Client: My target is AntB, a phage anti-repressor protein from Gammaproteobacteria, or possibly one domain of it. Its sequence is: MDILDREAEKSAIPPQPHIQPQFTAEDIILLCYVQLWMEKAQQLSKQLYPVMRELNSDYYGKLFDLAYETRHITNRTRDTLLREAAKLDPANYTVHRARSMLAQLRARQFEF

My starting binder is a nanobody, numbered sequentially along the chain rather than by an antibody scheme: EVQLVESGGGLVRAGGSLRLSCAASLRTSSFTIPIMGWFRQDPGKEREFVAAIFWQDGKTSYPDSVKGRFTISKDNARNAVYLQMNNLKPEDTAVYYCAVIVVDFSRGAVYRYWGQGTQVTVSS

Modelled complex:
Amino acid sequence: MDILDREAEKSAIPPQPHIQPQFTAEDIILLCYVQLWMEKAQQLSKQLYPVMRELNSDYYGKLFDLAYETRHITNRTRDTLLREAAKLDPANYTVHRARSMLAQLRARQFEF
Amino acid sequence: EVQLVESGGGLVRAGGSLRLSCAASLRTSSFTIPIMGWFRQDPGKEREFVAAIFWQDGKTSYPDSVKGRFTISKDNARNAVYLQMNNLKPEDTAVYYCAVIVVDFSRGAVYRYWGQGTQVTVSS
């Protein structure tokens, strides 16, 4: 009798605990600001690198990399951050104050 | 707009020196980065970079063809740059253009302004 109960207990795989990172609304908004400014820097670098090549500047390669080689990363992070920001409560004070920045990020308005 | 006034070209023997000057009517703002410099052009060829100076920190850049012989400098008070050309060679013969390059963050644009050019002729 007790053996059957022990085998049933042994056959069960205990559930593993799930731990997920927690980000506040303020954390997500901060990351959205970082995202926006990184994309502004990429746009500026796109305008600058041809000038740096023309001027034989050591910065040509670095600006090219910033303008183009980091783009696949910031495309992915932009999508993730906008998805997470859309989950936030619009009445939250920090979220409300950031509405202009979020609109720029959604519209890809990276000019100054 | 940026206005450019160049001077200092002429005829010189090989091994000689010339000093080019360029004054610009620069209007700076927190949203612009001005770079001043010199380019040169032989007839029928594309403009060739000669020297540049970044206005804010004074960093300079040169191609290998003139490095060690040419020196660009600036005068902040006059918004002017100078090109000291030493040990001139016949292959340095060209029209020399002063240039101002303005990176404008607020408009997302790069503007290039050119002077009228000054002839430099180096005879053997």
């Amino acid at each position: 009798m007790d053996i059957l109960d022990r085998e049933a207990e042994k056959s069960a795989i205990p559930p593993q605990p799930h731990i997920q990172p927690q980000f506040t609304a303020e954390d997500i908004i901060l990351l959205c600001y970082v995202q926006l400014w990184m994309e502004k820097a990429q746009q500026l670098s796109k305008q600058l690198y041809p000038v740096m090549r023309e001027l034989n500047s050591d910065y040509y390669g670095k600006l090219f990399d910033l303008a183009y080689e980091t783009r696949h990363i910031t495309n992915r992070t932009r999508d993730t951050l906008l998805r997470e920001a859309a989950k936030l409560d619009p009445a939250n004070y920090t979220v409300h104050r950031a509405r202009s920045m979020l609109a720029q990020l959604r519209a890809r308005q990276f000019e100054f | 707009e940026v206005q450019l006034v160049e001077s200092g070209g002429g005829l010189v023997r090989a091994g000689g020196s010339l000093r080019l000057s360029c004054a610009a009517s620069l209007r700076t703002s927190s949203f612009t980065i001005p770079i001043m410099g010199w380019f040169r052009q032989d007839p029928g060829k594309e403009r060739e970079f000669v020297a540049a100076i970044f206005w804010q920190d004074g960093k300079t850049s040169y191609p290998d063809s003139v490095k060690g012989r040419f020196t660009i400098s600036k005068d902040n008070a006059r918004n002017a740059v100078y090109l000291q050309m030493n040990n001139l060679k016949p292959e340095d013969t060209a029209v020399y253009y002063c240039a101002v390059i303005v990176v404008d963050f607020s408009r997302g644009a790069v503007y290039r302004y050119w002077g009228q050019g000054t002839q430099v002729t180096v005879s053997s």

Which part of the target are we discussing?

Consultant: Mainly a helical stretch from Lys40 to Tyr59, including loop residues Asn56 and Ser57, plus Phe110 near the C-terminus. All the structures and outcomes here come from a computational model, so they are plausible but untested by experiment.

Client: What does S61K do, in the binder's CDR2?

Consultant: The starting design has no reliable placement on the target, so Ser61 has no known partner. The mutation is predicted to diminish binding. The variant cannot be placed with confidence either, leaving no contacts to explain the loss. The start remains the working design.

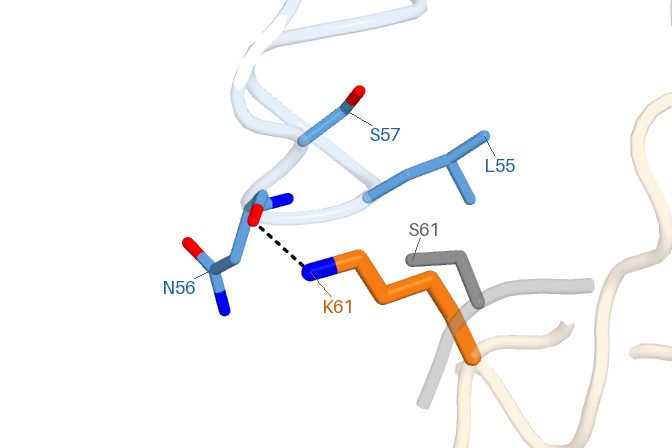
S61K near target Leu55, Asn56 and Ser57, with the old side chain in gray, the new one in orange and target residues in blue. Throughout, dashed lines are the polar contacts of just the one model drawn; the text follows the consensus of the predictions, so the two can differ.

Client: What about A52V/D104S, in CDR2 and CDR3?

Consultant: Neither Ala52 nor Asp104 has contacts we can trust. Together the mutations are expected to enhance affinity, and the pair becomes the working design. The model now settles on a pose, with Val52 against target Leu55 and Ser104 making no consistent target contact. Valine may offer the leucine more hydrophobic surface than alanine does, but losing the aspartate's charge could matter too, so neither mutation can take the credit alone.

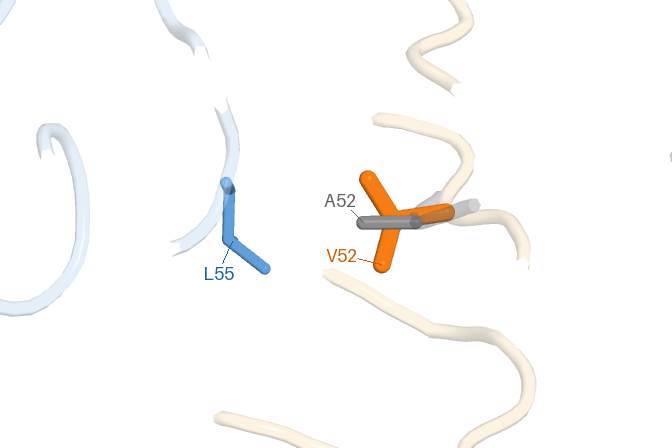
A52V beside target Leu55.

Client: And I35R in CDR1?

Consultant: Ile35 also rests against target Leu55. Replacing it is predicted to be strongly deleterious, so the isoleucine stays. The variant loses its well-defined pose, probably because a long, charged side chain is costly to bury against a hydrophobic patch.

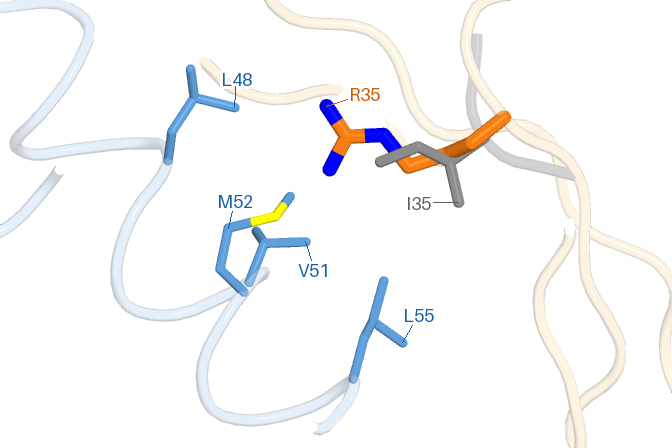
I35R, overlaid on the earlier design's pose, with target Leu48, Val51, Met52 and Leu55.

Client: How does R107V fare in CDR3?

Consultant: Arg107 only grazes Phe112, the target's last residue. Predicted binding is essentially unchanged, and the working design keeps arginine. Valine brushes the same phenylalanine. That two such different side chains perform alike suggests a position at the rim of the interface.

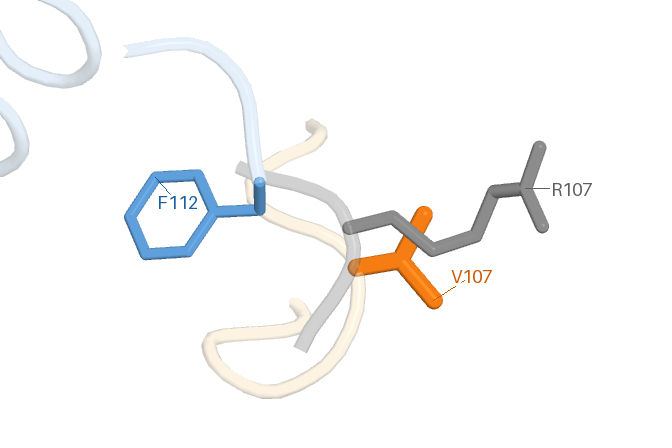
R107V near target Phe112.

Client: Suppose we make S106V/V110N in the same loop.

Consultant: Ser106 just reaches target Phe112. The binder's Val110 lies against target Gln47 and Leu48, and its backbone hydrogen-bonds to Gln47. The variant is far inferior by the score and is set aside. It has no dependable pose. A polar asparagine beside Leu48 is a plausible cause, although this pair cannot separate its effect from that of S106V.

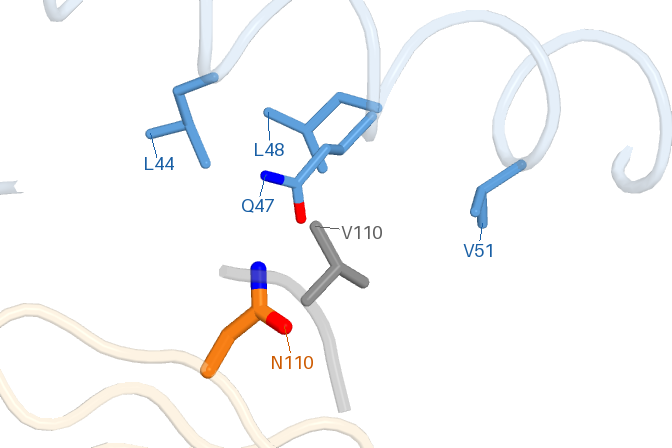
V110N, superimposed on the earlier design's pose, with target Leu44, Gln47, Leu48 and Val51.

Client: What happens with R112T, also in CDR3?

Consultant: The binder's Arg112 forms a salt bridge with target Glu54. The mutation is expected to reduce affinity, so it is not kept. The placement becomes uncertain. Threonine is short and uncharged, and presumably cannot replace the attraction to the glutamate.

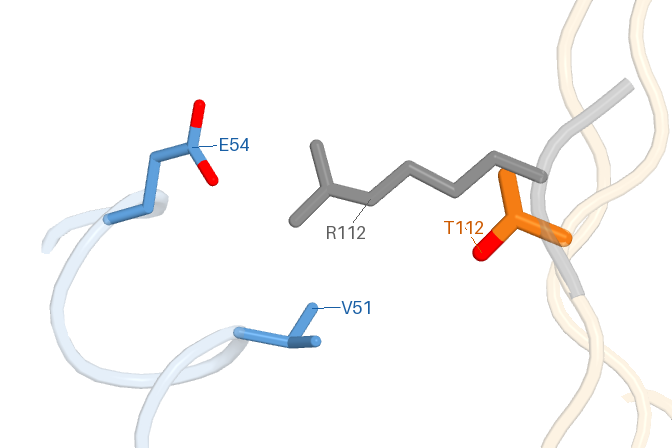
R112T with target Val51 and Glu54.

Client: And the combination R107P/R112Y?

Consultant: These replace the binder's light touch on target Phe112 and its salt bridge to Glu54. Predicted binding is reduced, and the working design stands. Pro107 still skims Phe112, while Tyr112 hydrogen-bonds to Glu54. Contacts shift elsewhere too: the binder's Phe54 meets target Tyr59, and its Ile101 meets Leu55. Binder Val110 now sits against target Val51, giving up Leu48 and Gln47, backbone hydrogen bond included. A neutral hydrogen bond may be a poor substitute for a charge pair, but proline could also be bending the loop.

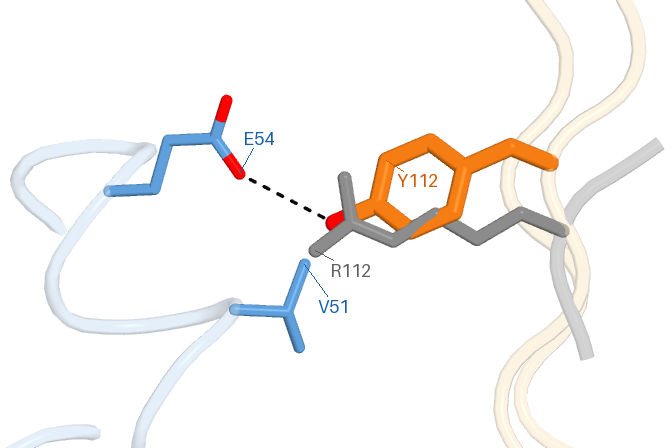
R112Y with target Val51 and Glu54.

Client: What does P34I do in CDR1?

Consultant: Pro34 has no persistent contact with the target. The mutation is predicted to boost binding, and it joins the working design. Ile34 lightly touches target Leu48, while the binder's Ile101 loses contact with target Val51. Those changes hardly explain the gain. Removing proline's backbone constraint may help CDR1 settle against the helix.

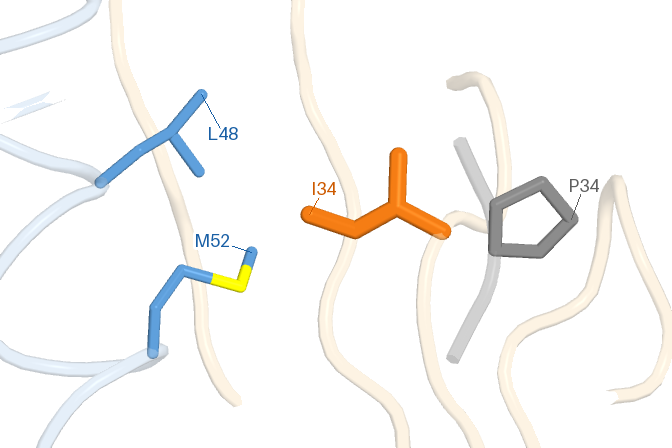
P34I near target Leu48 and Met52.

Client: How about S61Q?

Consultant: In the working design, Ser61 hydrogen-bonds to the backbone of target Leu55. Glutamine here is expected to reduce affinity sharply, so serine is retained. No trustworthy pose emerges. Glutamine can donate hydrogen bonds too, but its longer side chain probably overshoots a backbone that serine reaches comfortably.

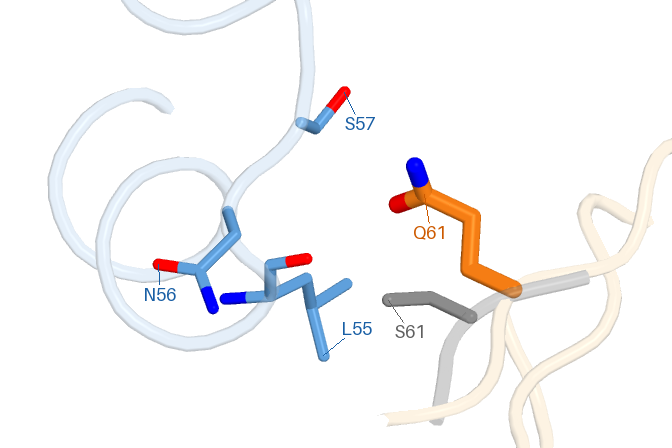
S61Q with target Leu55, Asn56 and Ser57.

Client: What about R112Y on its own?

Consultant: Arg112 is still paired with target Glu54. The mutation is predicted to diminish binding greatly and is not adopted. This time the tyrosine leans on target Val51, with no hydrogen bond to Glu54. The added hydrophobic contact apparently does not pay for the lost salt bridge. Since the working design now carries Ile34, the comparison with R107P/R112Y cannot tell us what the proline contributes.

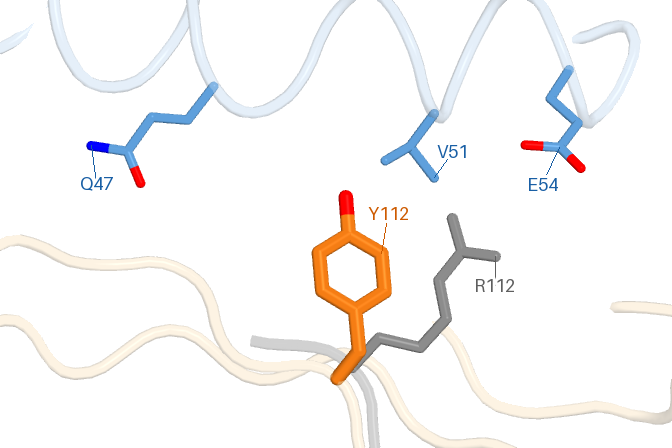
R112Y with target Gln47, Val51 and Glu54.

Client: And S61R?

Consultant: It replaces the serine hydroxyl that bonds to the backbone of target Leu55. This variant is inferior by the score, and Ser61 stays. Arg61 bonds to the backbone of target Asn56 instead, and binder Ile101 regains target Val51. However, the binder's framework residue Phe49 loses target Asn56, and its Phe54 loses Ser57. The longer side chain seems to find a new partner at the cost of the close fit around it.

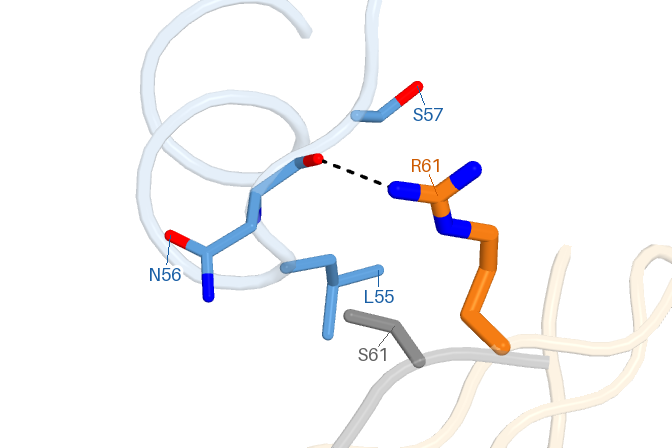
S61R with target Leu55, Asn56 and Ser57.

Client: What is the effect of G108I in CDR3?

Consultant: Gly108 makes a backbone hydrogen bond to target Gln47 and has no side chain to contribute. The mutation is predicted to be highly beneficial and enters the working design. Ile108 keeps that bond and nestles against target Lys40, Gln43, Leu44 and Phe110. It likely fills space that glycine leaves empty, covering the leucine, the phenylalanine and the nonpolar stems of the lysine and glutamine. Its branched side chain may also stiffen the loop.

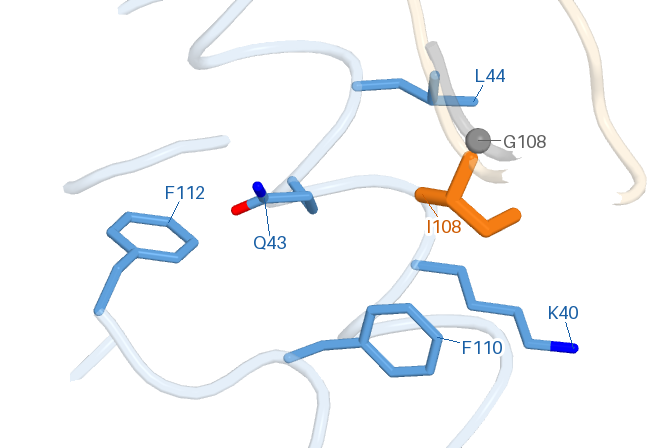
G108I with target Lys40, Gln43, Leu44, Phe110 and Phe112.

Client: What about V52Y/S61L, both in CDR2?

Consultant: Both old residues engage target Leu55, Val52 by packing and Ser61 through its hydrogen bond. Predicted binding is much reduced, so the working design is unchanged. Tyr52 still contacts Leu55, and Leu61 lies against Leu55 and Ser57 but cannot make the serine's bond. Binder Phe49 loses target Asn56, and binder Phe54 trades Ser57 for Tyr59. The same two contacts disappear with S61R, which hints at crowding by position 61, though the bulky tyrosine may share the blame.

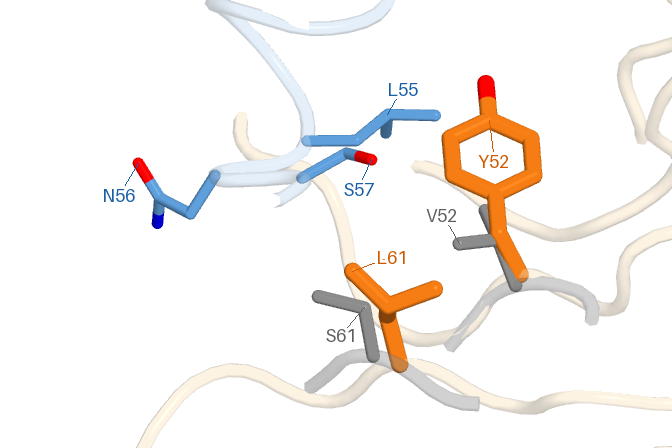
S61L and V52Y with target Leu55, Asn56 and Ser57.

Client: How does F105D do in CDR3?

Consultant: Phe105 presses against target Leu44. The mutation is expected to reduce affinity substantially, and the phenylalanine is kept. Asp105 no longer contacts Leu44 and only brushes target Phe112. A small, charged side chain probably cannot provide the hydrophobic cover that the aromatic ring gives the leucine.

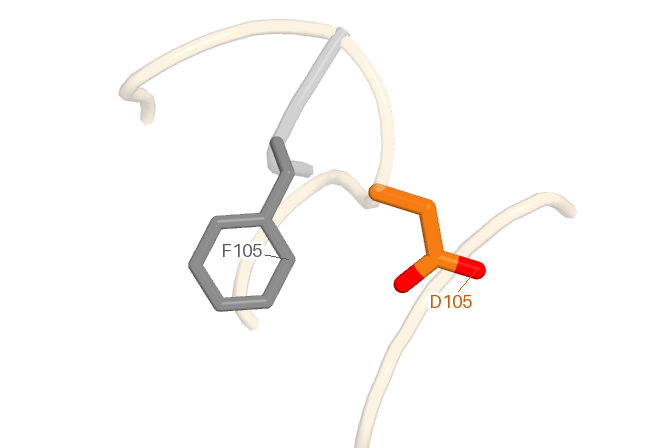
F105D, with the old binder laid onto the new pose and no target residue close enough to be drawn.

Client: And R112Q?

Consultant: That again replaces the arginine bridging to target Glu54. It is predicted to be deleterious, so Arg112 remains. Gln112 makes just a faint contact with target Val51. Threonine, tyrosine and glutamine differ in size and shape, yet all fall short, which points to the positive charge, perhaps together with arginine's reach.

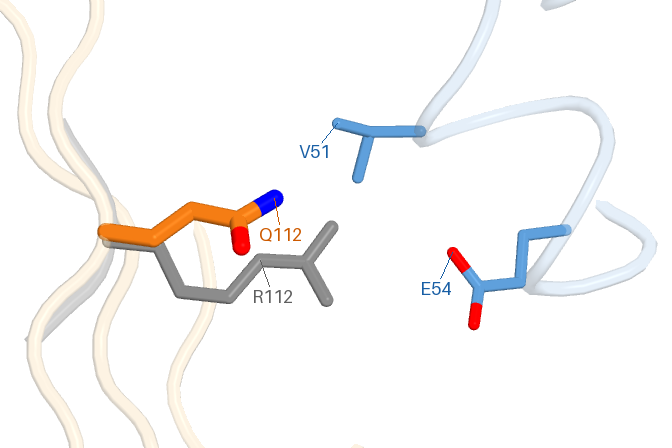
R112Q with target Val51 and Glu54.

Client: What does V110Q do?

Consultant: The binder's Val110 still sits on target Gln47 and Leu48, with its backbone bonded to Gln47. The mutation is predicted to diminish binding severely and is left out. The model can no longer place the binder confidently. As a single mutation, it supports the suspicion raised by S106V/V110N that a polar amide suits this spot less well than compact, hydrophobic valine.

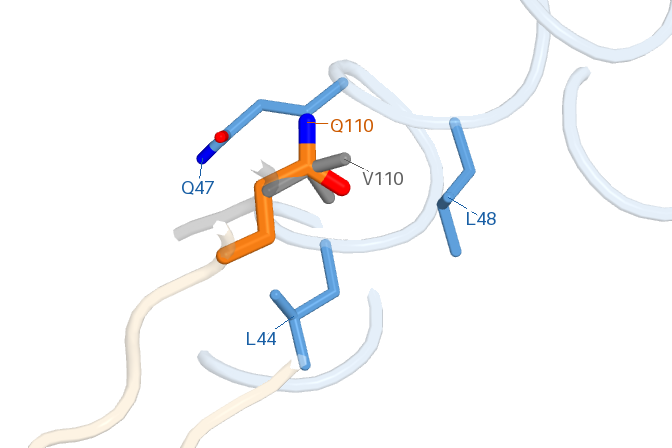
V110Q, overlaid on the earlier design's pose, with target Leu44, Gln47 and Leu48.

Client: Which design comes out best overall?

Consultant: The one carrying P34I/A52V/D104S/G108I. Its predicted binding is greatly improved over the start, and its interface is modelled with confidence. Its sequence is: EVQLVESGGGLVRAGGSLRLSCAASLRTSSFTIIIMGWFRQDPGKEREFVAVIFWQDGKTSYPDSVKGRFTISKDNARNAVYLQMNNLKPEDTAVYYCAVIVVSFSRIAVYRYWGQGTQVTVSS

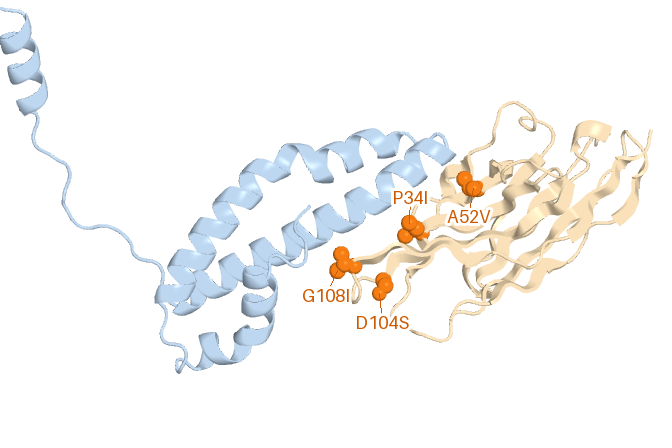
The whole final complex, with the target in pale blue, the binder in pale orange and the side chains that differ from the start as orange spheres.

Client: So what does this target want from a binder?

Consultant: The predictions favor hydrophobic cover along the helix, with a few precise polar contacts. At one end, the binder's Val103, Phe105 and Ile108 gather around target Leu44, with Ile108 also reaching Lys40, Gln43 and Phe110. In the middle, binder Val110 covers target Gln47 and Leu48, and the backbones of positions 108 and 110 bond to Gln47. At the other end, binder Ile35, Phe49 and Val52 surround target Leu55, while binder Phe54 meets Met52 and Ser57. Val103 and those two phenylalanines are never varied, so their roles rest on the modelled contacts alone.

For the polar contacts, the predictions favor a small serine at binder position 61, bonding to the Leu55 backbone, and arginine at 112, pairing with target Glu54. They also prefer isoleucine to proline at 34, and accept either arginine or valine at 107. They argue against charged or polar replacements at 35, 105 and 110, larger side chains at 61, and losing the positive charge at 112.